# Fitting an antibody to a surface of arginines, glycines and nonpolar side chains

How can one antibody satisfy charged side chains, exposed backbone and a nonpolar patch at once? This site on Sjogrens syndrome scleroderma autoantigen 1 from Halopiger sets an arginine-rich helix beside strands bearing glycine, valine and methionine. The sequence used may be just one domain of the protein.

Target: MKRATPTRPPRDNRETAAAIDALGARVTRLEREQRLLRTTTCAIAREAGVTIGGPCSRCGRSYVLVASNTMRCPACGDGRSM

Starting antibody Fv: VH: QVQLQESGPGLVKPSETLSLTCTVSGGSISSSSSSWGWIRQPPGKGLEWIGSILYFGYPYYNPSLKSRVTISVDTSKNQFSLKMNSMTAADTAVYYCARLRPLGGGAPIFPILWPFDYWGQGTLVTVSS VL: QSALTQPPSVSGAPGQRVAISCTGSSANVDLDDSVHWYQQLPRTAPKLLIYGNSNRPSGVPDRFSGSQSGTSASLVITGLQPEDEADYFCQSADFVNWAWVFGTGTKVTVL

Here is the predicted structure of the unmutated complex.
């Protein structure tokens, strides 16, 4: 009579290959989701008349938003008038 | 109409700091429609982006160079500058300054998508003892 | 930092058509009007040739055209002329690193 085990112990090359494949699939999904968010964010920014700059140099947690003469980080509040 | 000209030393010793200046004429460096970049080209090789300073005051750098590069603007002289520390023979290249700006109708709202539409003539920097 | 891959060289006789590919990765290339092309004549600075995948700046002959599909872009030169002998670079965005990225470059030789 064979008992089912909940997990198998890791195997050297087999587990490594499976882990690499799983990471590859996750990267592919994340890249797709990032492209969807980028396209959607671009459309929203265009309707709002906002330029989207690069990562905030102070906190790095958001892109900066530039409208008219004002730049602002929505995450940390760093900002300036230009 | 806008013209860009690099200036600085043509010879730099190993481990020293390169300092280059780009003078902008025929337009204002403070224009909110324009941003500024540095690109280099080793002799006989391709183009490598070094960094850009955007019109809202933020610089962005090539990750492989970021630890030793600084780009700044001097609006009173209508110039922007490149400083690169710890120079080695691998840094021997023609250095270009260039303008970034949105072109065409429906211009991209991400400045990272802007082209380099005007370039300076380039200046050769040789790193040698 | 990922480069955009181009063939090292292409060649053609005067009047022929040549095409230059520019291949990125899905991680580093934005496809929304993102690919620009530069012509570098011998011993000169690069000059903007095509922007936003397919747009020609004023003064660029209409024998130069650009297109983009998937993670690949193409510059086509029809009616190849001796003065088209130059290096050609594509350029796009890397949104992961917030970087401007140039292609490896293609030398066009006119036979």
């Amino acid at each position: 009579m064979k008992r089912a085990t909940p997990t198998r112990p890791p195997r050297d090359n087999r587990e490594t290959a499976a882990a690499i494949d799983a990471l590859g699939a996750r990267v592919t999904r994340l890249e797709r989701e990032q492209r969807l968010l980028r396209t959607t964010t671009c459309a929203i920014a265009r309707e709002a008349g906002v330029t989207i700059g690069g990562p905030c140099s102070r906190c790095g947690r958001s892109y900066v938003l530039v409208a008219s003469n004002t730049m602002r980080c929505p995450a940390c509040g760093d900002g300036r008038s230009m | 109409q806008v013209q860009l000209q690099e200036s600085g030393p043509g010879l730099v010793k190993p481990s020293e700091t390169l300092s280059l200046t780009c003078t902008v004429s025929g337009g204002s460096i403070s224009s909110s429609s324009s941003s500024w970049g540095w690109i280099r080209q080793p002799p006989g090789k391709g183009l490598e982006w070094i960094g850009s300073i955007l019109y809202f005051g933020y610089p962005y750098y090539n990750p492989s160079l970021k630890s030793r590069v600084t780009i700044s603007v001097d609006t009173s002289k209508n110039q922007f500058s490149l400083k690169m520390n710890s120079m080695t023979a691998a840094d021997t290249a023609v250095y270009y300054c260039a303008r970034l700006r949105p072109l065409g109708g429906g211009a991209p709202i991400f400045p990272i998508l802007w082209p380099f539409d005007y370039w300076g003539q380039g200046t050769l920097v040789t790193v040698s003892s | 930092q990922s480069a955009l891959t181009q063939p090292p060289s292409v060649s053609g006789a005067p009047g022929q058509r040549v095409a230059i590919s520019c291949t990125g990765s899905s991680a580093n290339v934005d496809l929304d009007d993102s690919v620009h092309w530069y012509q570098q004549l011998p011993r000169t600075a690069p000059k903007l040739l095509i922007y936003g995948n397919s747009n020609r700046p004023s003064g660029v002959p209409d024998r130069f055209s650009g297109s983009q599909s998937g993670t690949s872009a193409s510059l086509v030169i029809t009616g190849l002329q001796p003065e088209d002998e130059a290096d050609y670079f594509c350029q796009s965005a890397d949104f992961v690193n917030w970087a401007w990225v140039f292609g490896t470059g293609t030398k066009v030789t006119v036979l």

All structures and binding outcomes here are computed, with nothing measured in the lab. Numbering runs sequentially along each chain. Antibody residues are marked heavy or light, and the rest belong to the target. Each trial mutates the baseline, the best design so far, and is compared with it.

## 1. Heavy Y58S + Y60W

Problem: Can two CDR-H2 tyrosines become a small serine and a larger tryptophan?

Solution: Heavy Y58S + Y60W ranks far worse. In the baseline, heavy Tyr58 lies against Cys56, Ser57, Val64, Met71 and Arg80 and hydrogen-bonds to Asp78. Heavy Tyr60 covers Gly54 and Pro55 and bonds to their backbone. The variant has no reliable pose to compare.

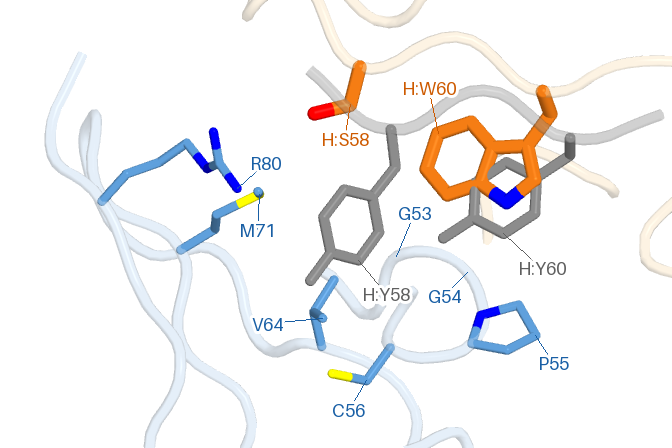
Heavy Y58S + Y60W near Gly54, Pro55 and Met71, with old side chains gray, new ones orange and target residues blue. Each close-up shows one of several predicted models, with close polar atoms joined by dashes; the text counts only contacts that most of the models share.

## 2. Heavy Y58S + Y60N

Problem: What if the serine is paired with asparagine?

Solution: The heavy Y58S + Y60N variant also ranks far worse, and its placement is uncertain. Both new side chains can hydrogen-bond, but probably lack the reach and broad surface of the tyrosines.

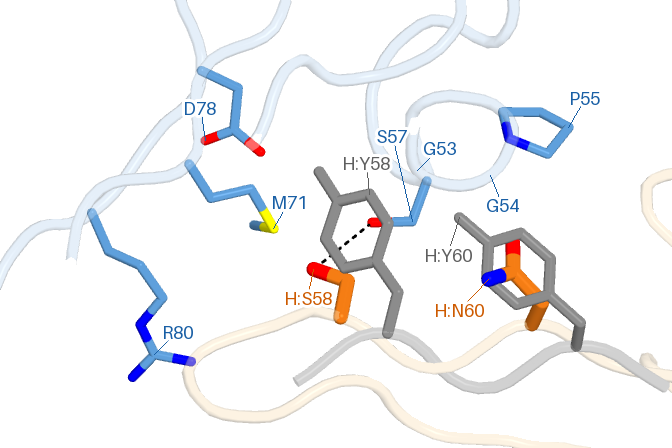
Heavy Y58S + Y60N near Gly54, Pro55 and Asp78.

## 3. Heavy Y55F + G57D

Problem: What happens when CDR-H2 loses a hydroxyl and gains an acid?

Solution: Heavy Y55F + G57D ranks about the same, so the baseline stays. Heavy Phe55 keeps the tyrosine's contacts with Val66 and Met82 and adds Thr51. Heavy Asp57 makes a backbone hydrogen bond to Arg80, which the glycine only grazed. Meanwhile heavy Phe56 leaves Gly53, Val64 and Val66, perhaps cancelling the gains.

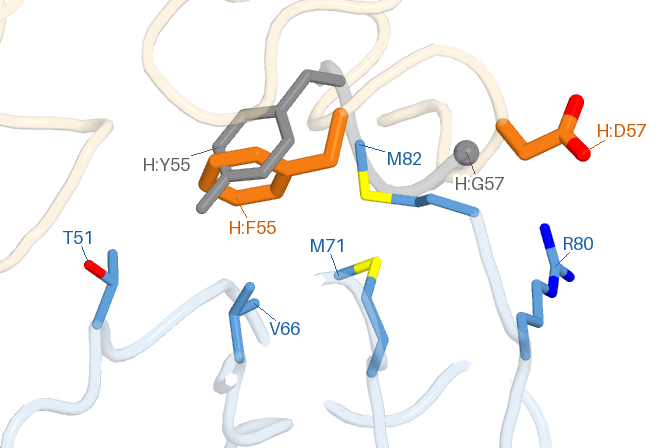
Heavy Y55F + G57D near Thr51, Val66, Arg80 and Met82.

## 4. Heavy Y60Q + I109Q

Problem: Does glutamine suit CDR-H2 and CDR-H3?

Solution: With heavy Y60Q + I109Q, the design ranks worse. Heavy Gln60 only brushes Gly54 and Pro55. Heavy Gln109 retains the isoleucine's Arg46 contact and backbone bond with Ile52, but trades packing against Cys42 and Ile52 for Ala45. Both sites may prefer less polar surfaces.

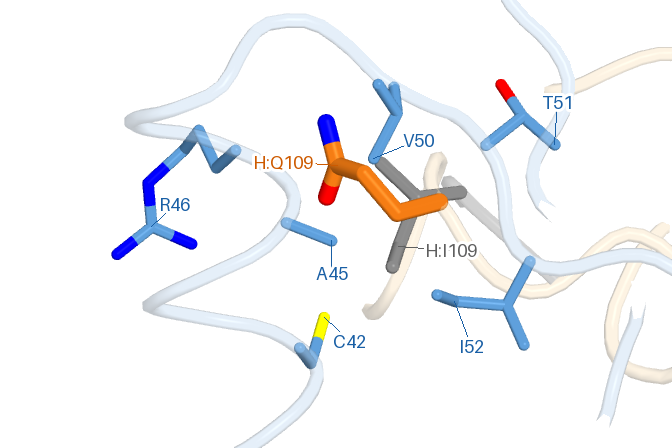
Heavy I109Q beside Cys42, Ala45, Arg46 and Ile52.

## 5. Heavy Y60E + light A27H

Problem: How do an acid in CDR-H2 and a histidine in CDR-L1 fare?

Solution: Heavy Y60E + light A27H ranks far worse, with no dependable pose. Light Ala27 hardly reached Glu31, so suspicion falls on heavy Glu60, whose carboxylate would be a poor partner for backbone carbonyls around Gly54 and Pro55.

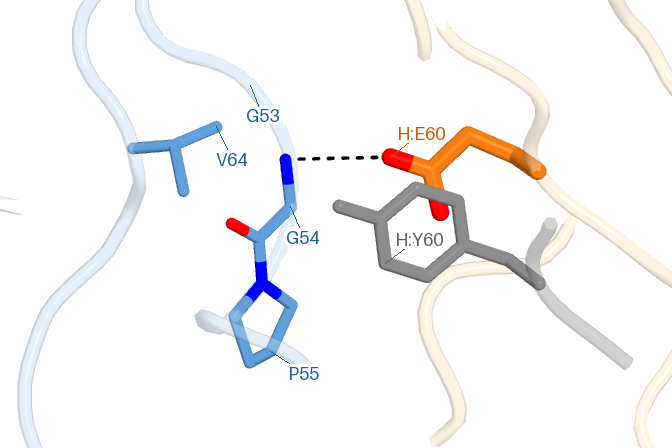
Heavy Y60E near Gly54 and Pro55.

## 6. Heavy F56N + light D30G

Problem: Can a phenylalanine and an aspartate both shrink?

Solution: Heavy F56N + light D30G ranks far worse and cannot be placed with confidence. It removes a ring resting on Gly53, Val64, Val66, Met71 and Met82, along with the acid that forms a salt bridge to Arg38. Either loss could be responsible.

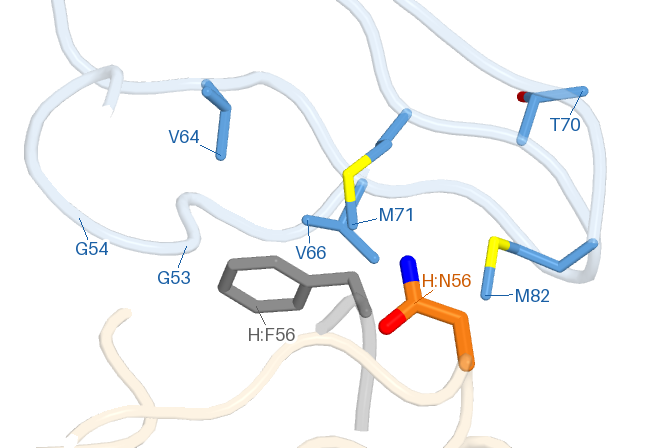
Heavy F56N near Val64, Val66, Met71 and Met82.

## 7. Heavy Y58L + Y60S

Problem: Can leucine and serine stand in for the two tyrosines?

Solution: The heavy Y58L + Y60S pair ranks far worse, again without a trustworthy pose. Leucine is nonpolar but cannot hydrogen-bond to Asp78 through its side chain, and serine is probably too small to cover Gly54 and Pro55.

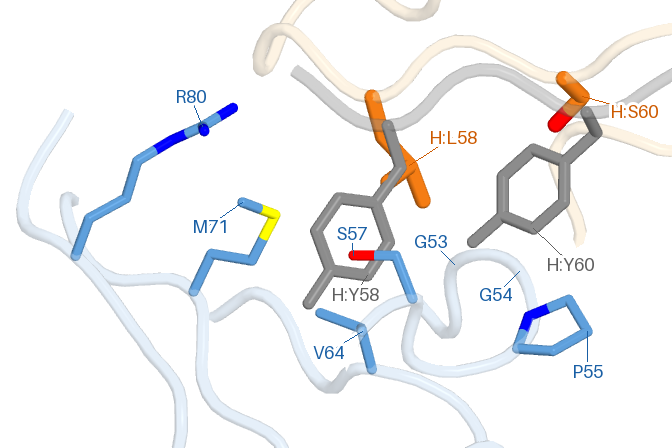
Heavy Y58L + Y60S near Gly54, Pro55, Val64 and Met71.

## 8. Heavy Y58F + light S26K

Problem: What follows from removing a hydroxyl in each chain?

Solution: Heavy Y58F + light S26K ranks worse. Heavy Phe58 touches only Met71 and Arg80, and the Asp78 bond is gone, suggesting that the hydroxyl helps seat the ring. Light Lys26 may share the blame, since it gives up the serine's bond to Glu31 and finds no stable partner.

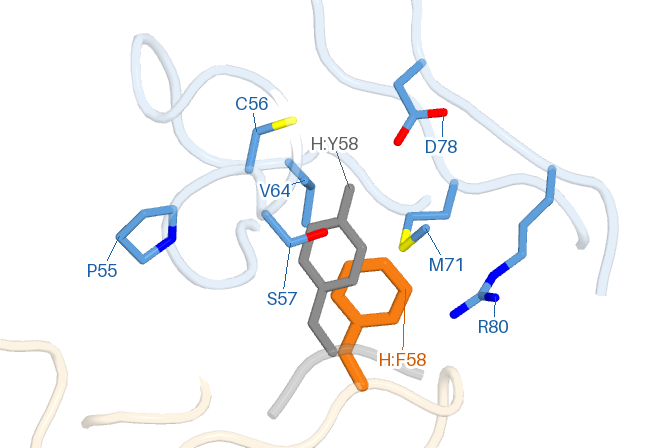
Heavy Y58F near Met71, Asp78 and Arg80.

## 9. Heavy Y55W + I109V

Problem: What about a larger ring in CDR-H2 and a shorter branch in CDR-H3?

Solution: Heavy Y55W + I109V ranks better and becomes the baseline. Heavy Trp55 spans Thr51 as well as Val66 and Met82. Heavy Val109 keeps Cys42, Arg46 and the Ile52 backbone bond, while exchanging Ile52 packing for Ala45. Light Asp30 also gains a salt bridge to Arg35. The nonpolar fit may be closer, though neither mutation can be credited alone.

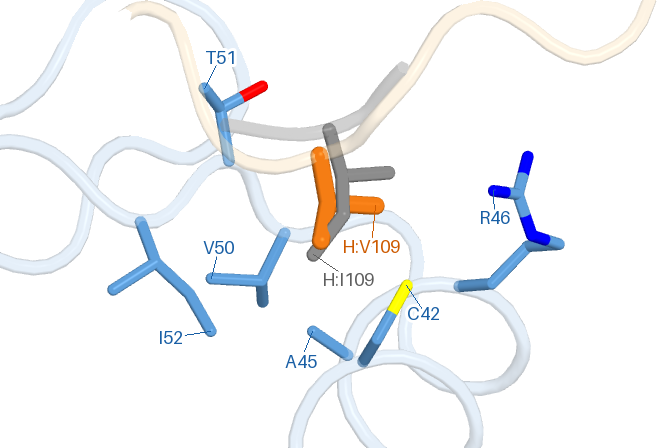
Heavy I109V beside Cys42, Ala45, Arg46 and Ile52.

## 10. Heavy W55Y + Y60N

Problem: How does restoring heavy Tyr55 combine with asparagine at heavy 60?

Solution: Heavy W55Y + Y60N ranks worse. Heavy Tyr55 abandons Thr51, Val66 and Met82 to hydrogen-bond with Asn69 and the Ser68 backbone, while heavy Asn60 just skims Gly54 and Pro55. The new polar contacts apparently do not repay what is lost.

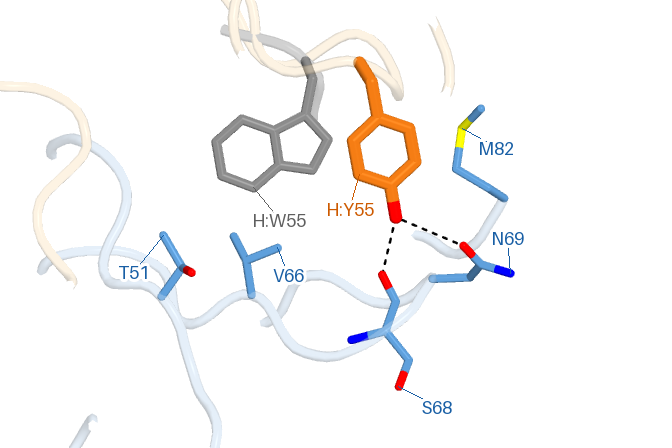
Heavy W55Y near Thr51, Val66, Ser68 and Asn69.

## 11. Heavy F56Y + F110I

Problem: What if one phenylalanine gains a hydroxyl and another turns aliphatic?

Solution: The heavy F56Y + F110I design ranks better, and both mutations enter the baseline. Heavy Tyr56 loses Met82 but keeps its other contacts and adds a hydrogen bond to the Gly54 backbone. Glycine leaves backbone accessible, which plausibly suits a hydroxyl on a flat ring. Heavy Ile110 holds Arg38 and Cys42 but releases Ile52. Nearby, heavy Trp114 reaches Thr51 and heavy Val109 leaves Ala45.

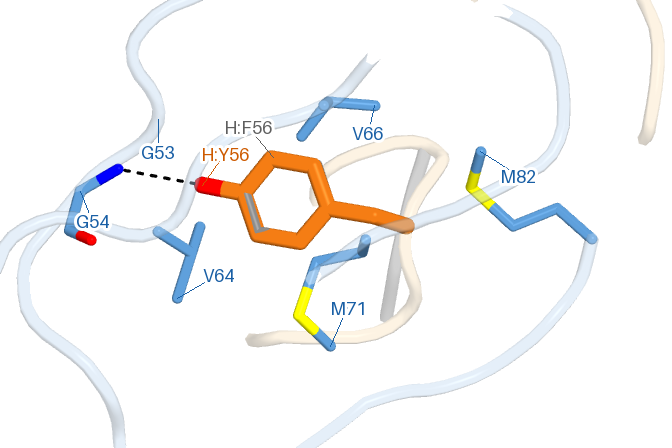
Heavy F56Y near Gly54, Val64, Val66 and Met71.

## 12. Heavy Y56I + Y58F

Problem: Can heavy 56 and 58 both be purely nonpolar?

Solution: Heavy Y56I + Y58F ranks worse. Heavy Ile56 shifts toward Asn69, Thr70 and Met82, losing its bonds to Gly54 and Arg80. Heavy Phe58 loses Asp78, and heavy Tyr60 loses its Pro55 bond. The hydroxyls may help hold the whole loop in position.

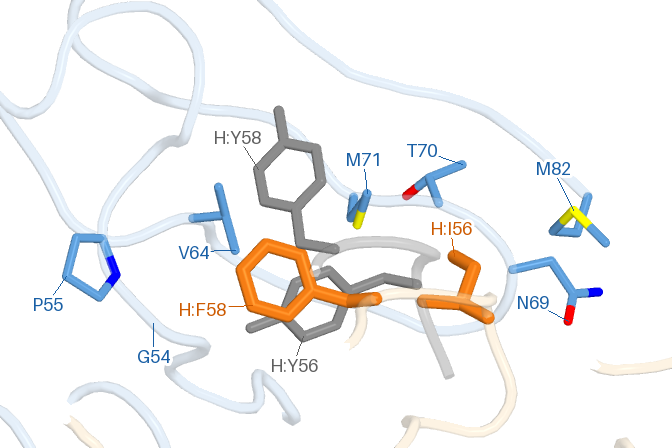
Heavy Y56I + Y58F near Gly54, Asn69, Thr70 and Met71.

## 13. Heavy Y56F + V109T

Problem: What if heavy 56 gives up a hydroxyl and heavy 109 acquires one?

Solution: The result for heavy Y56F + V109T ranks far worse. Heavy Phe56 regains Met82 but loses the Gly54 and Arg80 bonds. Heavy Thr109, though shaped like valine, packs only against Arg46 while keeping the Ile52 backbone bond. Heavy Ile110 also leaves Arg38, so both loops may contribute to the drop.

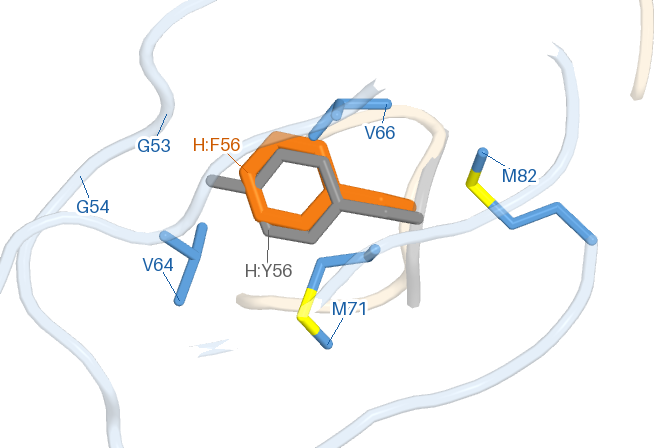
Heavy Y56F near Gly54, Val66 and Met82.

## 14. Heavy Y56N + light W98D

Problem: Can small polar residues replace an aromatic in each chain?

Solution: Heavy Y56N + light W98D ranks far worse, leaving the pose unresolved. Light Trp98 in CDR-L3 covered Gly53, Gly54, Pro55 and Tyr63. Removing it together with heavy Tyr56 probably strips much of the packing from the glycine stretch.

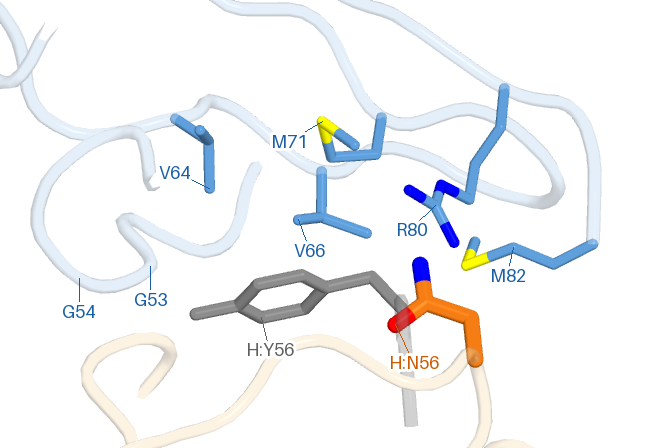
Heavy Y56N, laid onto the earlier design's pose, near Gly53, Gly54 and Val64.

## 15. Heavy Y56Q + Y58L

Problem: How do glutamine and leucine compare with these tyrosines?

Solution: Heavy Y56Q + Y58L ranks worse. Heavy Gln56 bonds to the backbone of Ala67 and Ser68 instead of Gly54, and heavy Leu58 touches only Gly53 and Met71. Heavy Tyr60 slides from Pro55 to Gly53, suggesting that the loop settles into a less favorable position.

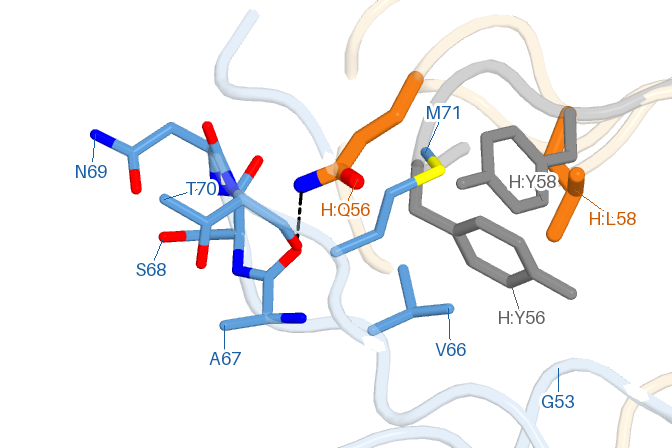
Heavy Y56Q + Y58L near Ala67, Ser68 and Met71, with the old binder laid onto the new pose.

## 16. Heavy Y56F + V109I

Problem: What happens when heavy 56 and 109 revert to their starting residues?

Solution: Heavy Y56F + V109I ranks far worse. Heavy Ile109 matches the valine's contacts, but heavy Phe56 again lacks the Gly54 and Arg80 bonds. Heavy Ala107 loses its backbone bond to Arg46, and heavy Ile110 leaves Arg38. Together with trial 13, this suggests that the Tyr56 hydroxyl matters in this baseline.

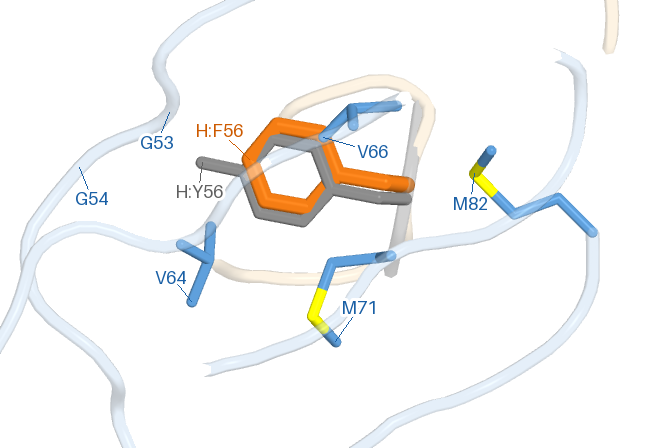
Heavy Y56F beside Gly53, Gly54 and Val64.

## 17. Heavy V109I + light F95L

Problem: How does isoleucine at heavy 109 pair with leucine in CDR-L3?

Solution: Heavy V109I + light F95L ranks worse. Heavy Ile109 keeps the valine's partners, and light Leu95 rests on Arg38 as the phenylalanine did. Heavy Trp114 loses Thr51 while heavy Pro111 gains Gly53. These small shifts do not clearly explain the decline.

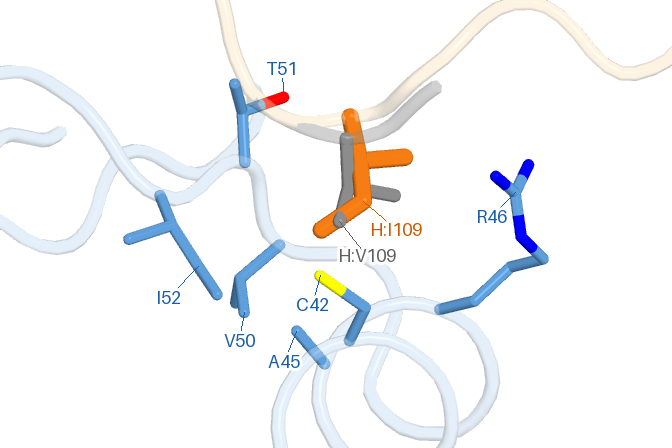
Heavy V109I beside Cys42, Arg46 and Ile52.

## The final design

The best design is the baseline from trial 11, carrying heavy Y55W + F56Y + I109V + F110I. It ranks far better than the start, and its predicted interface is moderately confident.

Final sequence: VH: QVQLQESGPGLVKPSETLSLTCTVSGGSISSSSSSWGWIRQPPGKGLEWIGSILWYGYPYYNPSLKSRVTISVDTSKNQFSLKMNSMTAADTAVYYCARLRPLGGGAPVIPILWPFDYWGQGTLVTVSS VL: QSALTQPPSVSGAPGQRVAISCTGSSANVDLDDSVHWYQQLPRTAPKLLIYGNSNRPSGVPDRFSGSQSGTSASLVITGLQPEDEADYFCQSADFVNWAWVFGTGTKVTVL

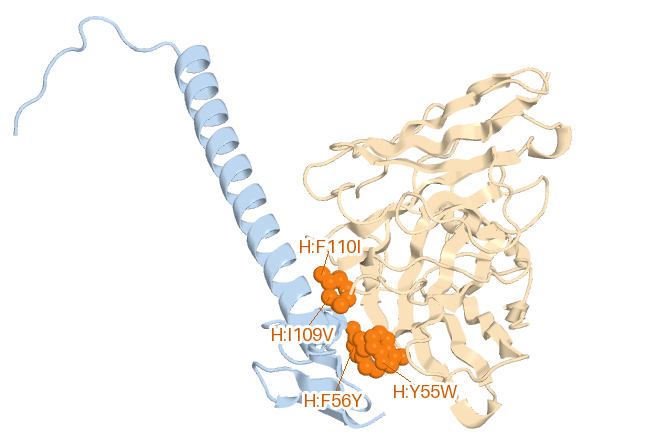
The whole final complex, with the target pale blue, the binder pale orange and side chains that differ from the start as orange spheres.

## What this target wants

On the strands, the predictions favor aromatic side chains. Heavy Trp55 covers Thr51, Val66 and Met82, and light Trp98 lies over the glycines and Pro55. Tyrosines at heavy 56, 58 and 60 combine packing with hydrogen bonds, to the Gly54 backbone, Asp78 and the Gly54–Pro55 backbone respectively.

At the helix, they favor branched nonpolar residues. Heavy Val109 sits against Cys42 and Arg46 while bonding backbone to backbone with Ile52, and heavy Ile110 meets Arg38 and Cys42. Light Phe95 also rests on Arg38. Acids complete the modelled fit, with light Asp30, Asp32 and Asp33 pairing with Arg35, and light Asp30 also with Arg38.

Because mutations come in pairs, these preferences remain inferences. The predictions argue against shrinking the CDR-H2 rings, removing the hydroxyls at heavy 56 and 58, or making heavy 109 polar.